Mutations in a nanobody modelled against a rosid TIR domain-containing protein

Target, a TIR domain-containing protein from rosids (possibly one domain of it): MEAIKDSAATIAVISRRYADSRWCLEELARVVEYRKLLLPVFYQVDPSHVRKQKGPFEQDFLNLEERFGVEKVARWRRAMEKAGGISGWDSRIWE

Starting nanobody, numbered sequentially like the target: QVQLQESGGGLVQAGGSLRLSCAASGRTSSILVVGWFRQAPGKEREFVAAISWSDGSPKYVDSVKGRFTISRDNSKNTVYLEMNSLKPEDTAVYYCGAVPPDGSYVVHLSDGLYWGQGTQVTVSS

A model of the two together, with the target as the first chain:
Amino acid sequence: MEAIKDSAATIAVISRRYADSRWCLEELARVVEYRKLLLPVFYQVDPSHVRKQKGPFEQDFLNLEERFGVEKVARWRRAMEKAGGISGWDSRIWE
Amino acid sequence: QVQLQESGGGLVQAGGSLRLSCAASGRTSSILVVGWFRQAPGKEREFVAAISWSDGSPKYVDSVKGRFTISRDNSKNTVYLEMNSLKPEDTAVYYCGAVPPDGSYVVHLSDGLYWGQGTQVTVSS
């Protein structure tokens, strides 16, 4: 692997609708796989639901699996798992 | 809409200090996070530091920890970056970026931010 790039960090605002679009998930997966700096803002969601793809994300991931297949979606689930484990900002405590 | 204006850049000797300011105007009550980014000639824009607009909690890239301090003064709608122990490799145009509320379902990533015009920081050896 070439020297680790200190490329632009990604600030990801992860809200309950984050998994509505595969584009968000594709970008997140790319950031995680290339080990870029990721700074999540967990906006009105529980980080554990992001990590486990539960709560507001549960049905979205089931729908994605039906459309794209379990193997394709597993990549996106791993990205969410990694993102949900990062110490980011949790907007629920800001209020 | 949020407008951002950076200031405080300049030429400084290695080891010196500068304080950058990022003044926000417009719908500032909706900002989630303000970050500082920098772009050196021939390189991609990179993250430096960010701070929560609401509670002031900061994050830093490792290369500036211990040297740079981000802070906010919400009574003035301004975020500061105090840069100490400057090195030639800190030379860049510094931009502030504001992350909007997520009711926007912003997926991302650097193109969902409001940006200022940038302020040049040059550190001579």

All structures and binding effects described here are computed predictions, not measurements.

The first mutant is V33T/D102F/G103S. In the starting nanobody, the initial reference, V33 of CDR1 rests against target W89, while the two CDR3 residues make no lasting contact. The mutant comes out behind in the prediction. T33 still meets W89, F102 and S103 find no partner, and binder S57 loses a hydrogen bond to W89. Threonine may be too polar for this aromatic neighbor.

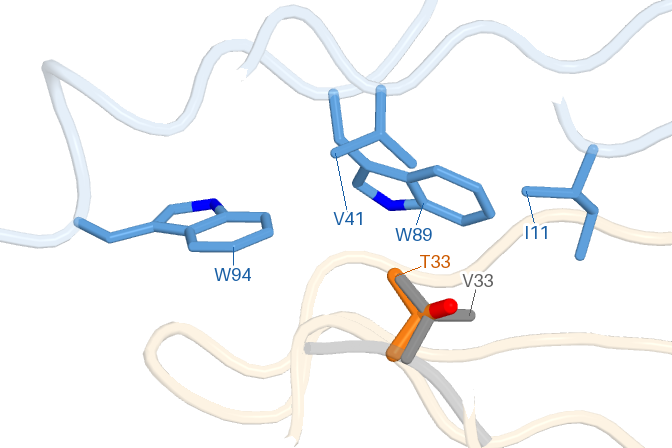
V33T beside target I11, V41, W89 and W94, with the old side chain gray, the new one orange and the target blue. Each close-up shows one of several predicted models, with close polar atoms joined by dashes; the description keeps to bonds found in a majority of the models.

L32Y/D55Y/K59G replaces L32, which lies against target Y43 and W94, D55, which also meets W94, and K59, which spans target L39, G88 and W89 and hydrogen-bonds to the S87 backbone. This mutant falls far behind, with no reliable pose. Crowding by the tyrosines or loss of the lysine's contacts could be responsible.

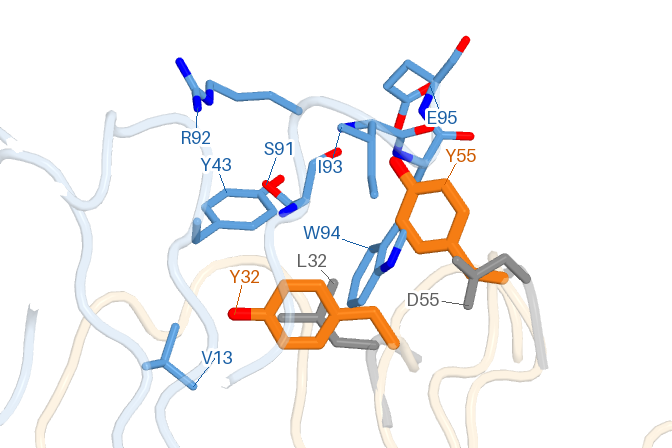
L32Y and D55Y laid onto the reference pose, near target V13, Y43 and W94.

In S52G/D102G/S104T, only S52 of CDR2 has a steady contact to give up, with target W94. The mutant comes out ahead and becomes the reference. The pose shifts, leaving both glycines just brushing the target, while T104 lies against target A12 and E27 and hydrogen-bonds to Y18. Binder G103 and Y105 now form backbone hydrogen bonds with target V13 and I11. The glycines may give the room and flexibility that let CDR3 pair with this strand.

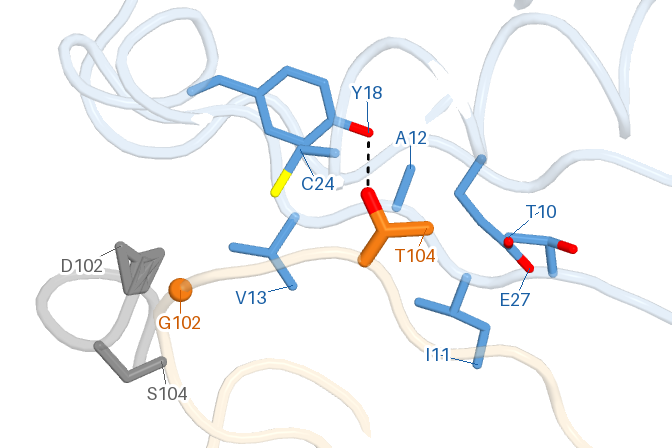
S104T and D102G near target A12, V13, Y18 and E27, with the old binder laid onto the new pose.

L32F/S54G/H108E alters L32, now nestled among target V13, V41, Y43 and W94, along with S54, against target W94, and H108, grazing target A8. The prediction puts it far behind. E108 gains a salt bridge to target K36, but F32 no longer reaches V41 and G54 nearly leaves W94. A rigid ring may fit this hydrophobic patch less well than leucine.

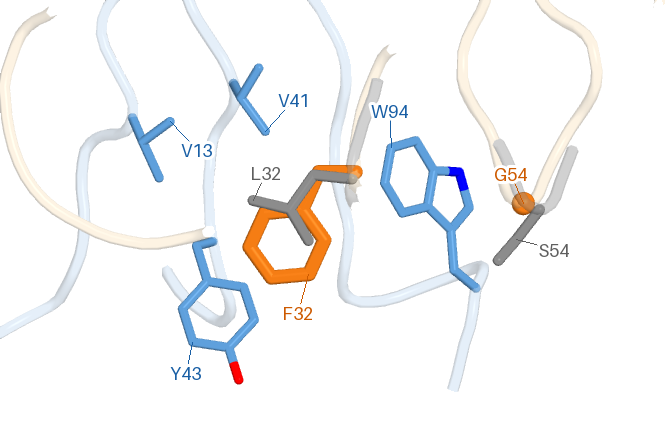
L32F and S54G with target V13, V41, Y43 and W94.

G102S/G103A/V106G changes the two CDR3 glycines at target V13 and the valine against target E27. It comes out about level, so the reference stays. In a shifted pose, A103 loses the backbone bond and T104 loses its contacts, while binder Y105 gains target Y18 and C24. The gains and losses may cancel.

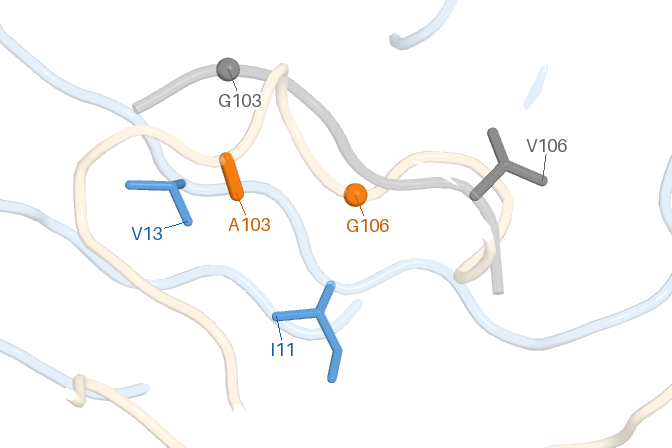
V106G and G103A near target I11 and V13, with the old binder laid onto the new pose.

L32F/A50I/T104S acts on L32 in its hydrophobic patch, A50 against target W89, and T104 at target A12, Y18 and E27. The result is far behind, and no dependable pose emerges. Added bulk at 32 and 50 may obstruct the fit, though the lost methyl at 104 could also matter.

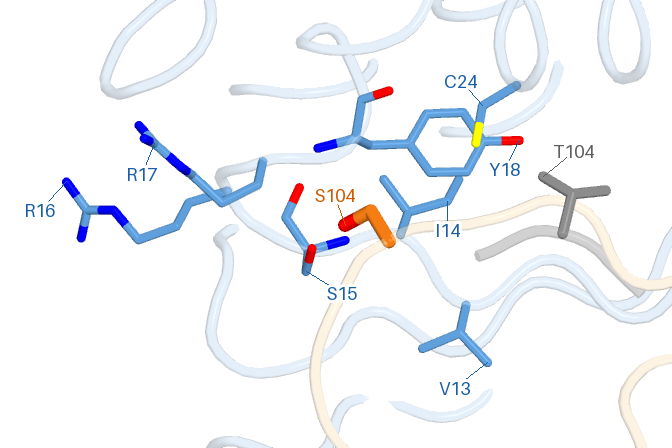
T104S laid onto the reference pose, near target V13, R17, Y18 and C24.

P100S/T104P/V106S replaces a proline skimming target V13, the threonine bonded to target Y18 and the valine on target E27. The prediction is essentially unchanged, and the mutant is set aside. The pose moves and P104 makes a backbone hydrogen bond to target R17, but the pairing with I11 and V13 disappears. The contacts do not explain why this costs so little.

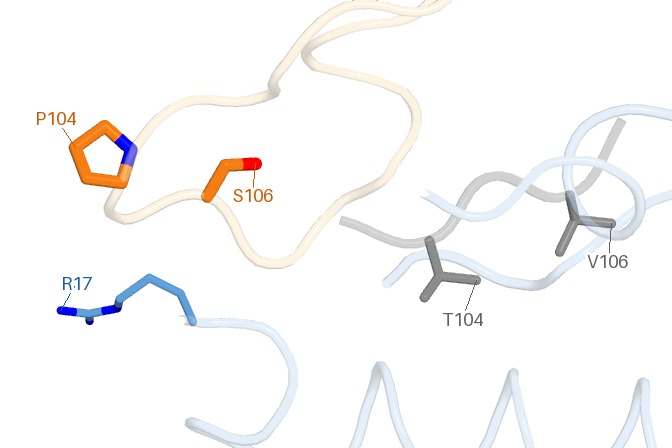
T104P and V106S near target R17, with the old binder laid onto the new pose.

G52V/S54F/G103V enlarges G52, close to target W89 and W94, S54, against W94, and G103, paired with target V13. It trails by a wide margin. V52 and F54 do lie against tryptophan, but the pose shifts, V103 leaves the target and T104 loses its contacts. Extra bulk in CDR2 may displace the binder, and a β-branched residue may suit 103 poorly.

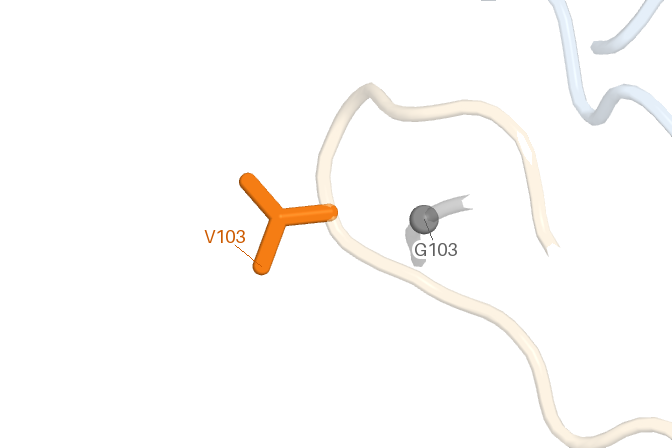
G103V with the old binder laid onto the new pose and no target residue close enough to draw.

L32P/G103D removes the leucine from target V13, V41, Y43 and W94 and alters the glycine bonded to V13. This mutant also lands far behind. In the altered pose P32 keeps only W94, and the D103 backbone bonds to target S15 instead. Proline is probably too short to fill the patch.

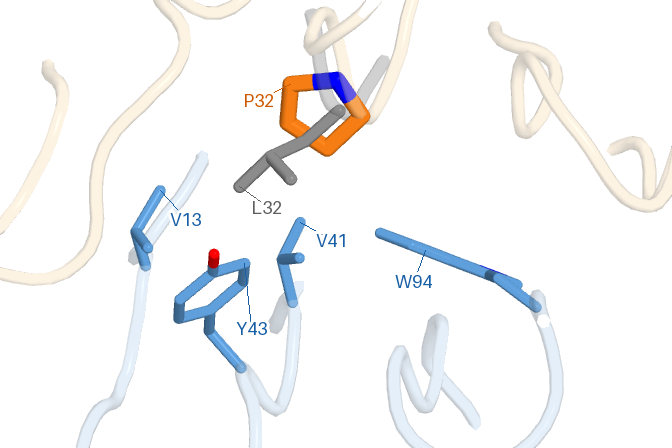
L32P with target V13, V41, Y43 and W94.

L32I/T104N/V106S revisits the same leucine, with T104 at target A12, Y18 and E27 and V106 at E27. It comes out behind. I32 retains the leucine's partners, but N104 touches Y18 without a hydrogen bond and S106 only grazes target I11. Looser CDR3 contact is a possible cause, although a similar loss was tolerated in P100S/T104P/V106S.

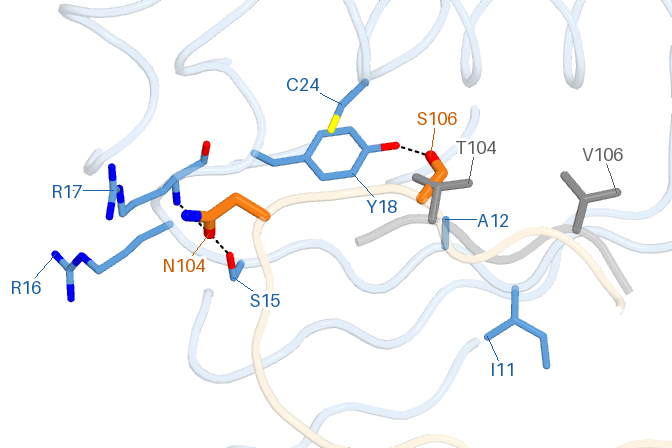
T104N and V106S near target I11, A12 and Y18, with the old binder laid onto the new pose.

In D55M/P101M/Y105F, the outgoing aspartate hydrogen-bonds to target W94, the proline brushes target V13 and Y43, and the tyrosine covers V13 while its backbone pairs with I11. The prediction places the mutant far behind. M55 meets W94 without the hydrogen bond, M101 meets Y43, and F105 moves to target C24 as the pose shifts. Losing the proline's rigidity or the tyrosine's hydroxyl may unsettle CDR3.

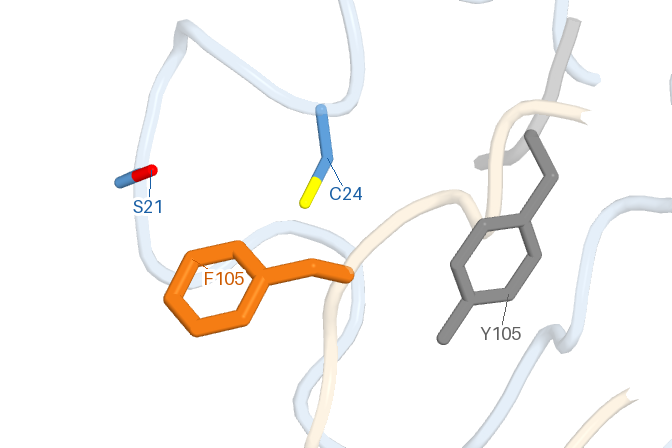
Y105F near target S21 and C24, with the old binder laid onto the new pose.

G103F/V106Y/L109R changes the glycine paired with target V13, the valine against target E27 and a leucine with no steady contact. It comes out ahead and is carried forward as the reference. F103 keeps the backbone bond and adds contact with target R17, Y18 and C24. Y106 lies along target T10 and E27 and hydrogen-bonds to E27, while R109 stays free. The rings probably help by covering more surface with the strand pairing intact.

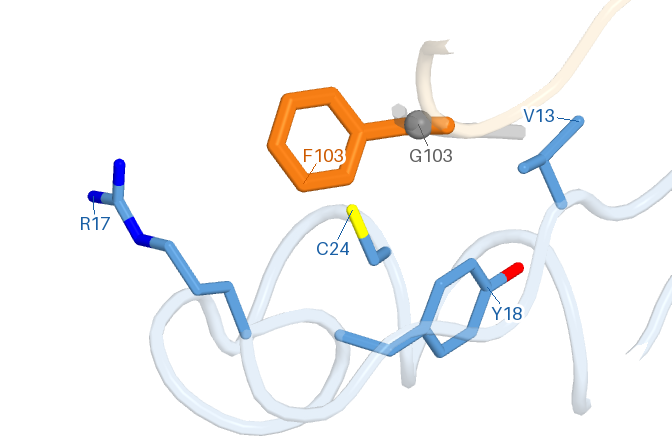
G103F with target V13, R17, Y18 and C24.

V34M/S57K replaces V34, which has no lasting target contact, and S57, whose backbone hydrogen-bonds to target W89. The prediction moves ahead again, making this the reference. K57 keeps that bond and adds one to the target G88 backbone, and framework F37 gains target I11. Lysine's reach plausibly helps, though M34, still off the interface, could act indirectly.

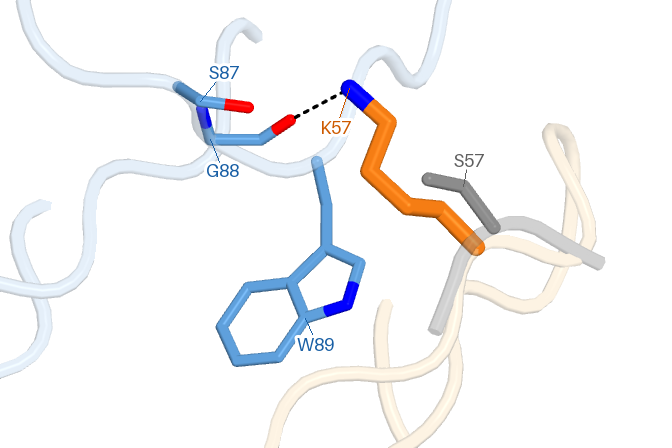
S57K with target S87, G88 and W89.

T104S/V107S/H108Y alters T104, bonded to target Y18, V107, which covers target A9 and I11 and pairs with the A9 backbone, and H108, near target A8. It drops far behind. Y108 reaches target T10 and I11 in a shifted pose, but the serines make only glancing contact, and the bonds to A9, V13 and Y18 are gone. The smaller side chains probably hold the loop less firmly.

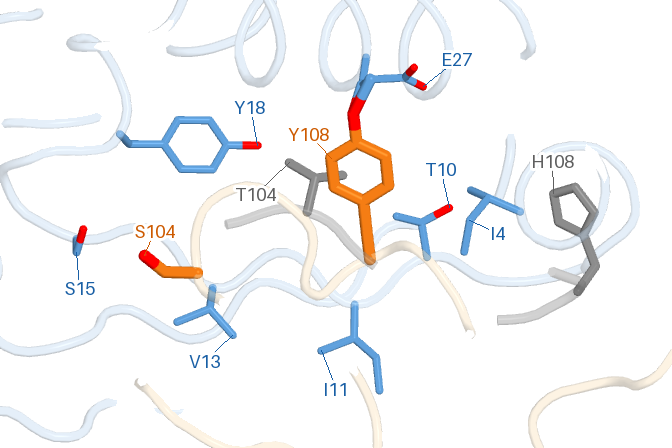
H108Y and T104S near target T10, I11 and Y18, with the old binder laid onto the new pose.

G52S/L113R changes two residues in light contact, G52 with target W89 and L113 with target I11. The mutant finishes far behind. S52 meets both W89 and W94, R113 loses touch, and the pose shifts, taking binder L32 and V33 off target V41. Even a small side chain at 52 may hold the binder away from that strand.

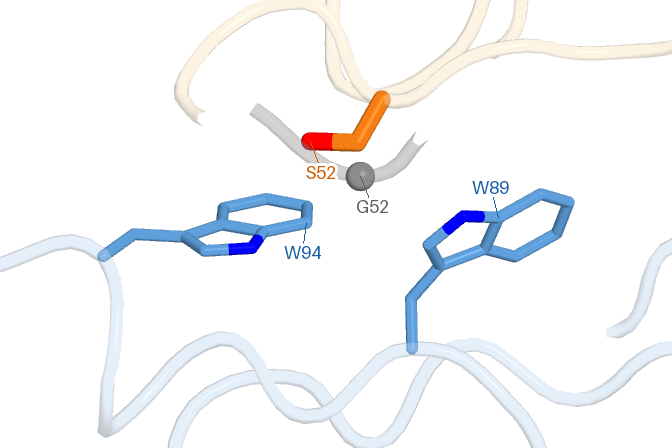
G52S with target W89 and W94.

S54Q/Y105L replaces a serine skirting target D90, S91 and R92 and the tyrosine at target I11 and V13. It too is far behind in the prediction. The pose changes, with Q54 on target W94 and L105 on target C24, no longer paired with I11. As with F105, the replacement may fail to hold CDR3 in register.

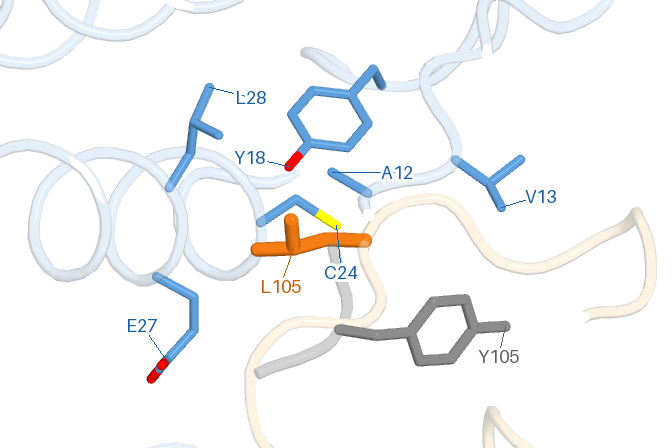
Y105L near target V13, Y18 and C24, with the old binder laid onto the new pose.

P101E/Y106L acts on the proline against target Y43 and the tyrosine at target T10 and E27. A large deficit results. E101 stays on Y43 and L106 meets T10, A12, E27 and L28, but the hydrogen bond to E27 is lost and the pose shifts. Leucine cannot donate that bond, and glutamate may leave the loop too flexible.

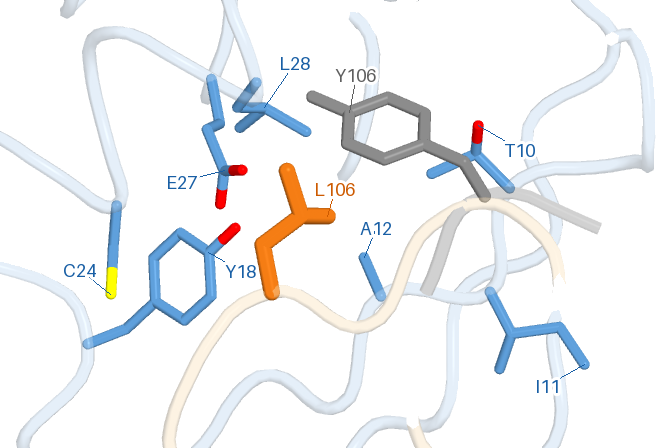
Y106L near target T10, A12, E27 and L28, with the old binder laid onto the new pose.

G52T/Y106R/V107L changes G52 near target W89, Y106 at target T10 and E27, and V107 at target A9 and I11. It comes out far behind. T52 meets W89, R106 forms a salt bridge with E27 but leaves T10, and L107 keeps the valine's contacts. Framework F37 and F47 lose target I11 and W89, respectively, perhaps again because of bulk at 52.

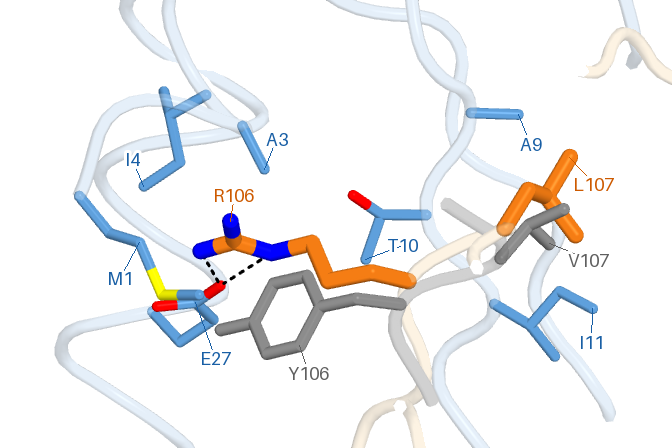
Y106R and V107L with target A9, T10, I11 and E27.

The best design carries V34M/S52G/S57K/D102G/G103F/S104T/V106Y/L109R and is far ahead of the start in the prediction, with a confidently modelled interface.

Final nanobody: QVQLQESGGGLVQAGGSLRLSCAASGRTSSILVMGWFRQAPGKEREFVAAIGWSDGKPKYVDSVKGRFTISRDNSKNTVYLEMNSLKPEDTAVYYCGAVPPGFTYYVHRSDGLYWGQGTQVTVSS

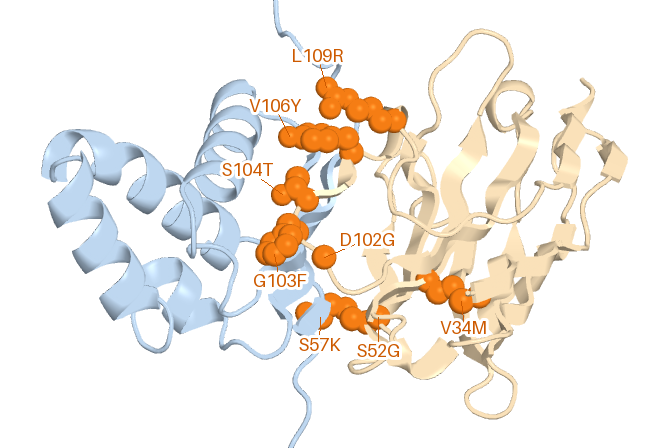
The whole final complex, with the target pale blue, the binder pale orange and the side chains that differ from the start as orange spheres.

The predictions favor a CDR3 whose backbone at 103, 105 and 107 pairs with target V13, I11 and A9. Its preferred side chains are phenylalanine at 103 against target R17, Y18 and C24, threonine at 104 bonding to Y18, tyrosine at 105 over V13, tyrosine at 106 bonding to E27, and valine at 107. Binder L32, V33, F37, F47, V99 and P101 supply nonpolar cover for the target strands around I11, L39, V41 and Y43. Along target S87 to D90, the predictions favor small residues at 50 and 52 beside W89, with D55, K57 and K59 hydrogen-bonding to the target backbone.

They disfavor rings at 32, any tested side chain in place of G52, and replacement of S54, P101 or Y105. Neither new salt bridge rescues its mutant. Because mutations are always made in groups, these preferences are inferences, and none is established for a single residue.